Client: The target is a peptidase family U32 C-terminal domain-containing protein from Bacillales: MFGIHGKKTTFDFAGLVLHYDEKKQIVTLQQRNFFKQGDEVEFFGPEIENFTCKIETIWDEKGNELDAARHPLQIVKFKLDQKVYPSNMMRKGK

The starting nanobody is: EVQLVESGGGLVQAGGSLRLSCVASGIIIEYRLLAWYRQPPGNERDWVATIDENSIYIADSVKGRFTVSRDNAKNTLYLQMNSLEPEDTATYYCWDNKAKIWGQGTLVTVSS

How does it sit?

Consultant: All structures and binding outcomes here are computed, not measured. Numbering is sequential along each chain, with no antibody scheme.

In the binder's framework, Trp47 lies against target Phe13, Leu16, Arg32 and Met89, while Tyr37 and Trp102 meet target Pro46. Trp47 and Tyr37 hydrogen-bond to target Ser87, and Asp60 forms a salt bridge with target Arg32. The binder's CDRs extend this surface, with Trp95 covering target Gly45 and Pro46.

Client: Binder Tyr57 touches target Phe13 and hydrogen-bonds to its backbone, while Asn97 rests on target Phe44. Y57W with N97Y: good idea or bad?

Consultant: Bad idea; predicted binding drops. No reliable pose emerges. Either larger ring may crowd the interface.

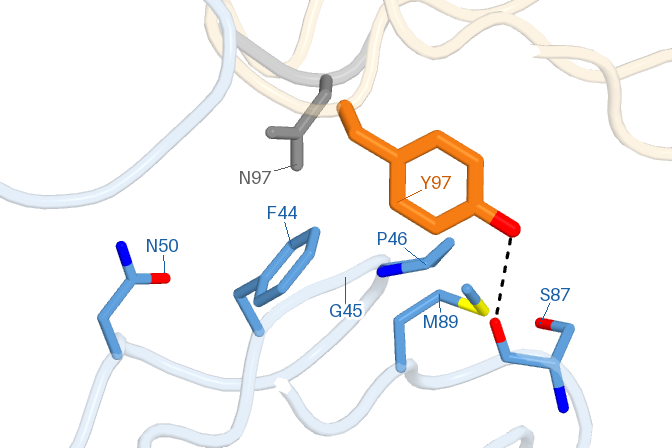
N97Y, with the old side chain gray, the new one orange, and target residues including Phe44 and Pro46 blue. These views use one predicted model apiece and draw its polar contacts as dashes; the text goes by what most predictions agree on, which may be fewer bonds.

Client: Binder Asn54 grazes target Thr10, and Ile58's backbone hydrogen-bonds to target Arg32. Would N54S with I58Y mature affinity?

Consultant: No, predicted affinity stays flat. The backbone bond survives, probably because it needs no particular side chain, and Tyr57 gains one to target Phe11's backbone.

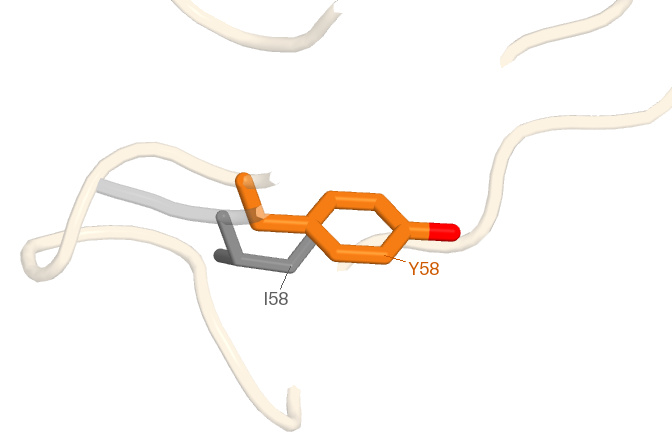
I58Y, with no target residue close enough to draw.

Client: Binder Asp52 has no stable contact, but Lys100 hydrogen-bonds to target Asn50 and the backbones of Gly45 and Ile48. How would D52L with K100W change the interaction?

Consultant: It is predicted to weaken greatly, with no dependable pose. Tryptophan probably cannot replace an amine that donates several hydrogen bonds, though D52L may contribute.

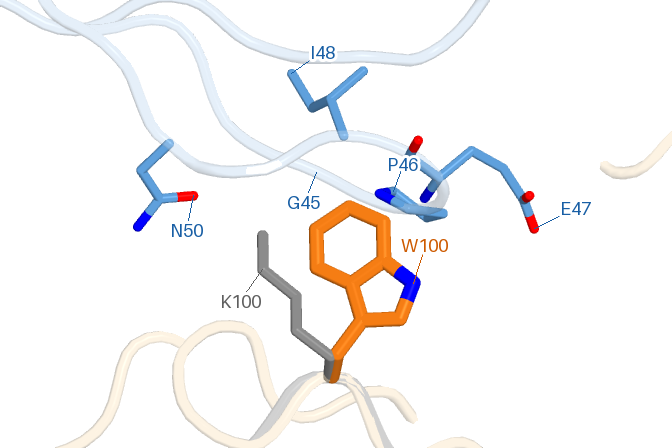
K100W laid onto the earlier pose, beside target Gly45, Ile48 and Asn50.

Client: Will the target be bound less tightly after D52P and Y57H, which replace that aspartate and the tyrosine on target Phe13?

Consultant: No, about equally tightly in the model. His57 loses the hydrogen bond but still touches target Phe13, as binder Thr50 now does, suggesting that packing suffices here.

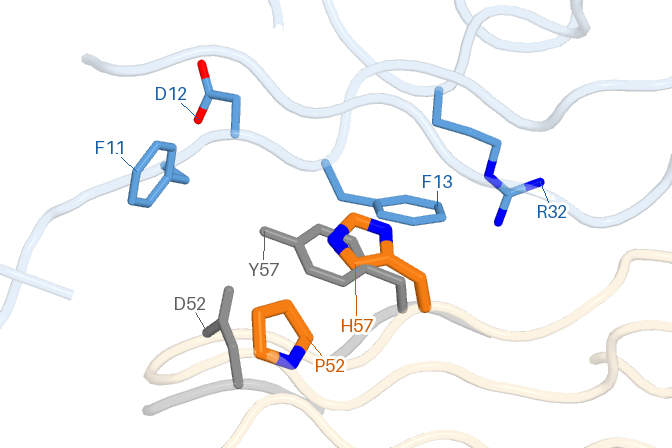
Y57H and D52P near target Phe11, Asp12 and Phe13.

Client: Binder Asp52 and Asn54 hardly engage the target. Is D52W with N54R a good idea?

Consultant: No, computed binding falls, and the placement becomes uncertain. Two bulkier side chains may not fit at this edge.

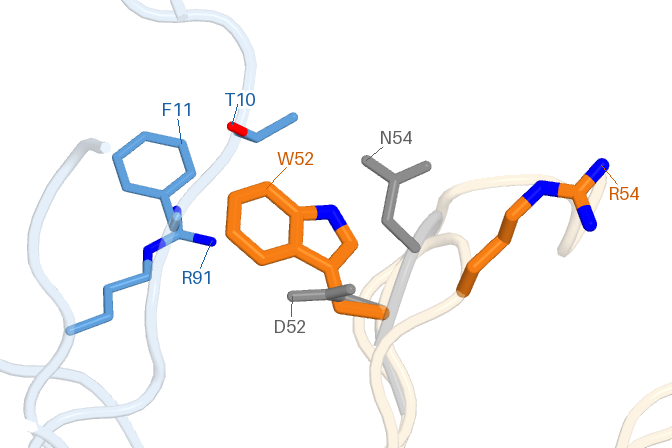
D52W and N54R laid onto the earlier pose, near target Thr10, Phe11 and Arg91.

Client: Binder Leu33 meets target Phe44, and binder Thr50 meets target Met89. Would L33F with T50I be affinity-maturing?

Consultant: No, it sharply erodes predicted affinity, leaving no convincing pose. This hydrophobic patch may lack room for larger residues.

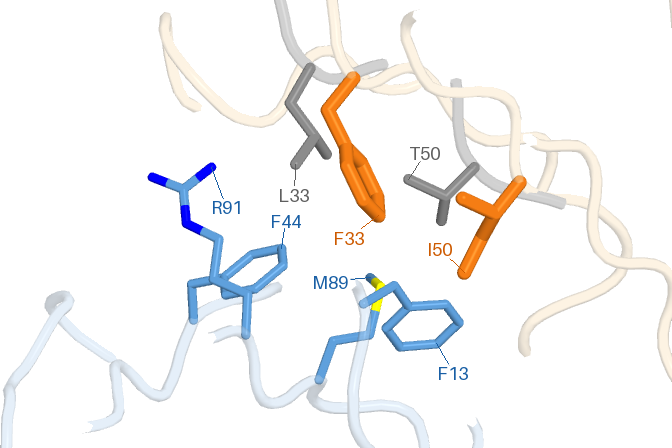
L33F and T50I among target Phe13, Phe44 and Met89.

Client: How would L33Y alone, replacing that leucine against target Phe44, change the interaction?

Consultant: It would greatly weaken the modelled interaction, again without a trustworthy pose. This isolates position 33, where a rigid ring seems to fit worse than leucine.

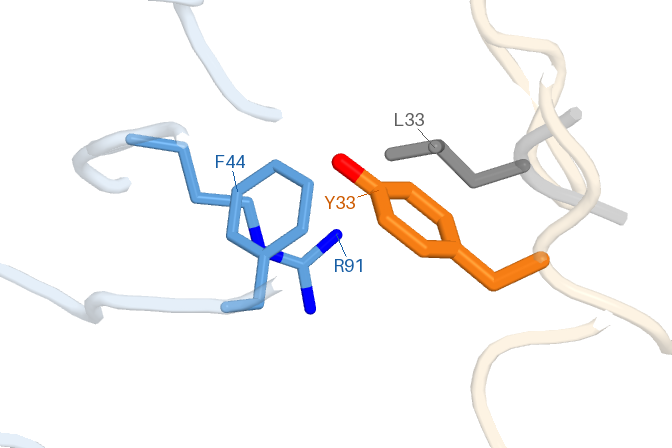
L33Y beside target Phe44 and Arg91.

Client: Y57V and K100V remove the ring on target Phe13 and the lysine bonded to the target's Gly45 loop. Will binding loosen?

Consultant: No, it is predicted to stay about as tight. Val100 makes no lasting contact, but the pose shifts: Val57 touches target Phe13 and Met89, and binder Leu33 and Thr50 reach Phe13 as Trp47 leaves it. Repacking may offset the lost bonds.

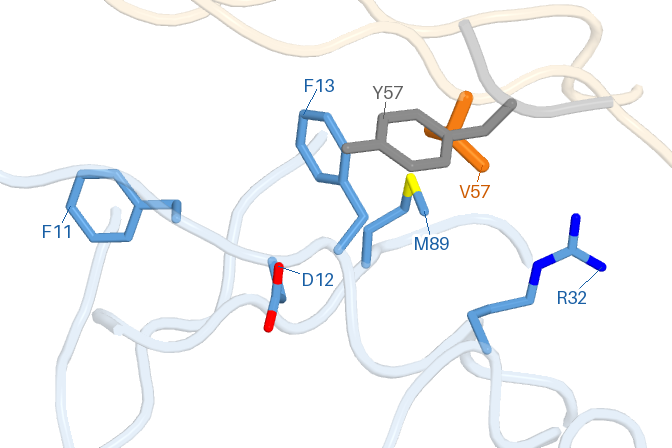
Y57V near target Phe13 and Met89.

Client: The binder's own Arg32 has no regular partner, while Ile58's backbone bonds to target Arg32. R32S with I58E: good idea or bad?

Consultant: Good idea; predicted affinity rises, and this mutant becomes the current lead. Ser32 stays unengaged and Glu58 keeps the backbone bond, so contacts don't explain the gain.

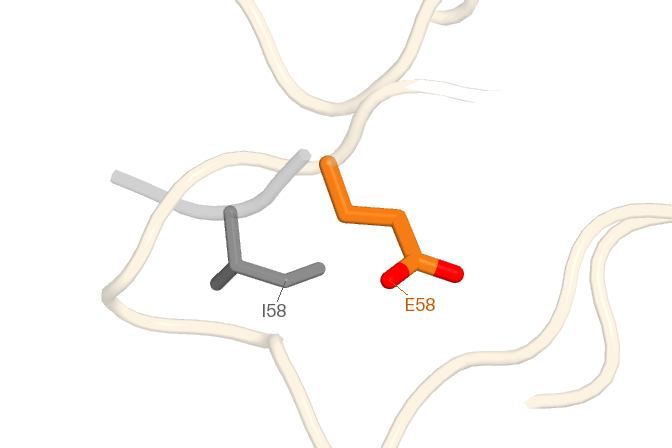
I58E, with no target residue within drawing range.

Client: In the current lead, Tyr57 rests on target Phe13 and Asn97 on target Phe44. Would Y57F with N97M mature affinity?

Consultant: No, computed affinity erodes. Both contacts persist and Met97 reaches target Arg91, but Lys100 loses its bond to target Gly45. Methionine may disturb the nearby lysine, though neither mutation is isolated.

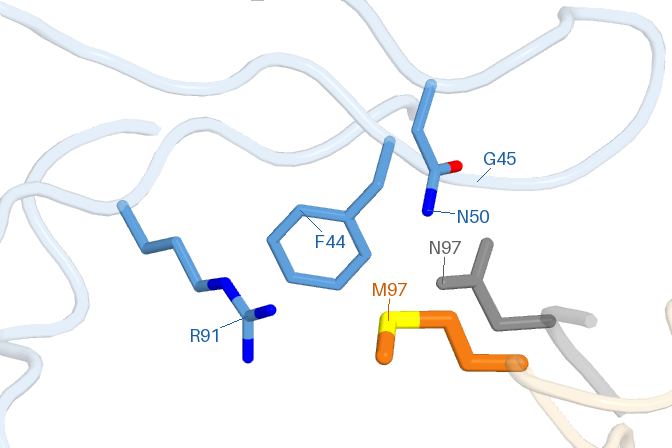
N97M among target Phe44, Gly45, Asn50 and Arg91.

Client: How would D52S alone change things, given that binder Asp52 has no consistent contact?

Consultant: It would weaken predicted binding. Ser52 has none either, and Tyr57 regains its bond to target Phe13's backbone, leaving the loss unexplained.

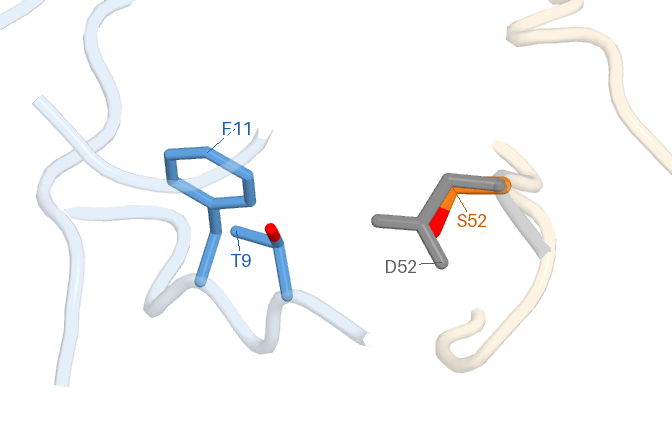
D52S near target Thr9 and Phe11.

Client: Binder Ala99 in CDR3 also lacks a stable contact. Will the target be held less tightly after A99S?

Consultant: No, more tightly by prediction, so A99S joins the current lead. Ser99 gains no contact; an effect on loop shape is only a guess.

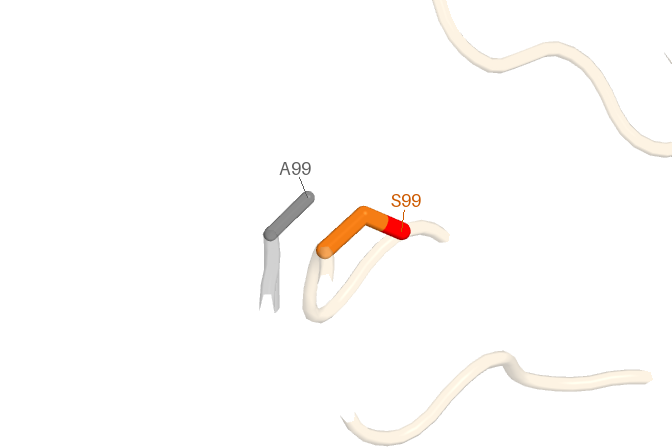
A99S, with no target residue near enough to show.

Client: Binder Tyr31 leans on target His5, while Ser55 has no settled partner. Y31T with S55G: good idea or bad?

Consultant: Good idea; predicted affinity rises greatly, and both enter the current lead. Neither new residue holds the target, but binder Trp47 adds packing against target Ser87 and binder Thr50 against target Phe13, while Asp60 leaves target Leu73. A smaller side chain or more flexible turn may improve seating, but the credit cannot be divided.

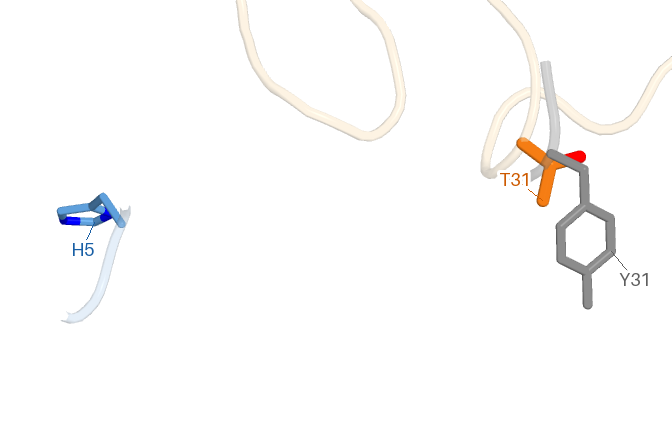
Y31T beside target His5.

Client: Binder Lys100 still bonds to target Gly45, Ile48 and Asn50. Would K100V alone mature affinity?

Consultant: No, predicted affinity erodes severely. Val100 loses those bonds, and new contacts, including binder Asn97 to target Asn50, apparently cannot compensate. Valine's earlier tolerance may have depended on Y57V and the shifted pose.

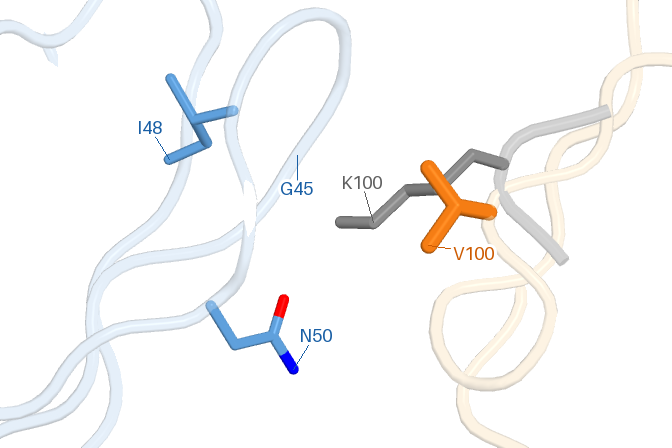
K100V facing target Gly45, Ile48 and Asn50.

Client: Binder Asn54 skims target Thr9 through Phe11, and Glu58's backbone bonds to target Arg32. How would N54S with E58Y change the interaction?

Consultant: It likely wouldn't, according to the model. Ser54 hydrogen-bonds to target Phe11's backbone, and Tyr58 retains the existing bond. A peripheral hydrogen bond may merely replace one to water.

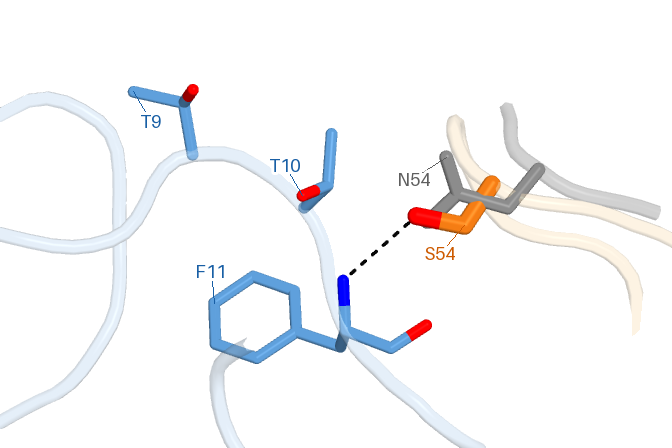
N54S near target Thr9, Thr10 and Phe11.

Client: Binder Glu53 brushes target Phe11, and Asn97 sits against target Phe44. Will binding be less tight after E53K with N97H?

Consultant: Yes, far less tight by prediction. Yet Lys53 bonds to target Thr9's backbone and His97 still meets Phe44. Charge reversal or the bulkier ring could be responsible; the contacts don't settle it.

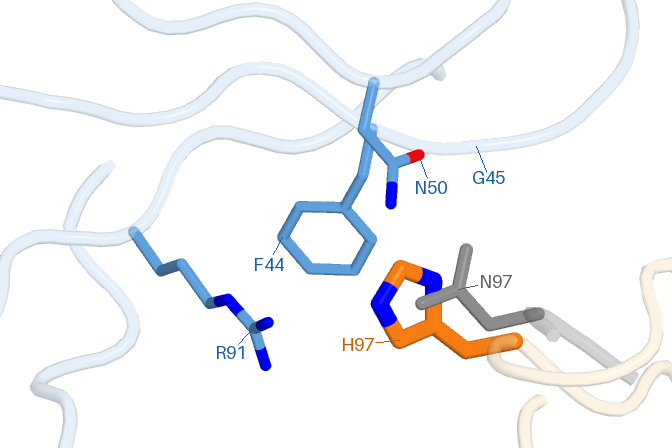
N97H among target Phe44, Gly45, Asn50 and Arg91.

Client: E53N with E58Y replaces the glutamates grazing target Phe11 and bonded to target Arg32. Good idea or bad?

Consultant: Neither, really. Computed binding holds steady. Asn53 has no firm contact, Asn54 settles against target Thr10, and Tyr58 keeps the backbone bond. Neither negative charge appears essential.

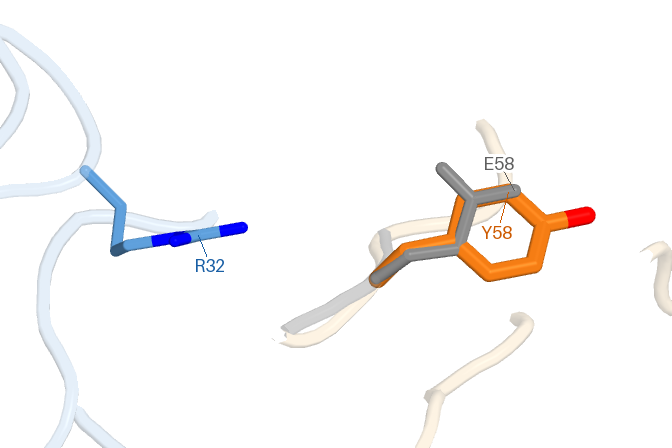
E58Y beside target Arg32.

Client: Would K100N, putting an amide in place of the lysine bonded to the target's Gly45 loop, mature affinity?

Consultant: No, expected affinity falls steeply. Asn100 only skims the loop, and binder Thr50 loses target Phe13 and Met89. Asparagine is polar but probably lacks the reach and charge this pose needs.

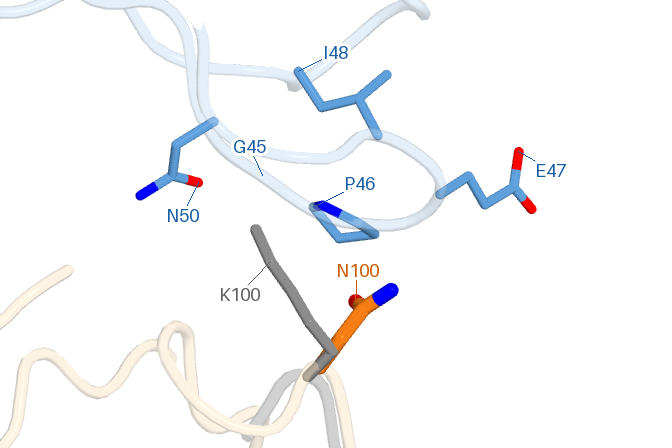
K100N beside target Gly45 through Ile48 and Asn50.

Client: Which design comes out best?

Consultant: The one carrying Y31T, R32S, S55G, I58E and A99S. It has a confidently modelled interface and is predicted to bind far better than the start: EVQLVESGGGLVQAGGSLRLSCVASGIIIETSLLAWYRQPPGNERDWVATIDENGIYEADSVKGRFTVSRDNAKNTLYLQMNSLEPEDTATYYCWDNKSKIWGQGTLVTVSS

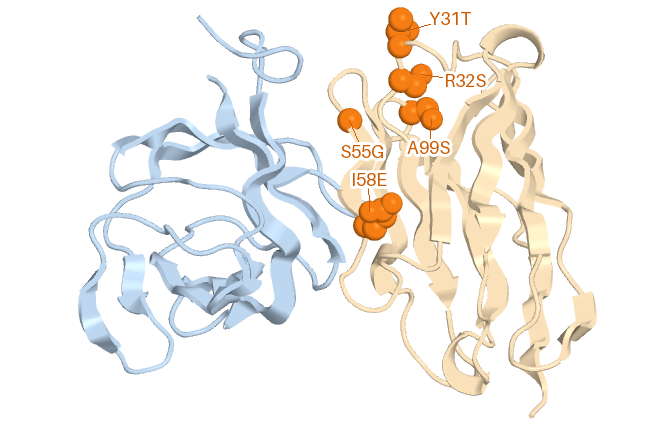
The final complex, with the target pale blue, the binder pale orange and side chains differing from the start as orange spheres.

Client: So what does this target want from a binder?

Consultant: The predictions favor an aromatic core: binder Trp47 on the patch around target Phe13 and Met89, and binder Tyr37, Trp95 and Trp102 around target Pro46. That rests on contacts alone, since no mutant changes these residues or the salt-bridging Asp60.

Beside target Phe44, they favor modest side chains, binder Leu33 and Asn97. The target's Gly45 loop suits the long, charged hydrogen-bond donor Lys100. Binder position 57 seems to need packing against Phe13 more than a hydrogen bond, while 58 works through its backbone.

They argue against rings at binder position 33, replacing Lys100 alone, and assuming that a residue without contacts, such as Asp52, is free to change. Extra bulk at binder 50 or 97 is suspect, though seen only in paired mutations. The predicted gains come from around the core, mostly through small or polar residues that leave its main contacts in place.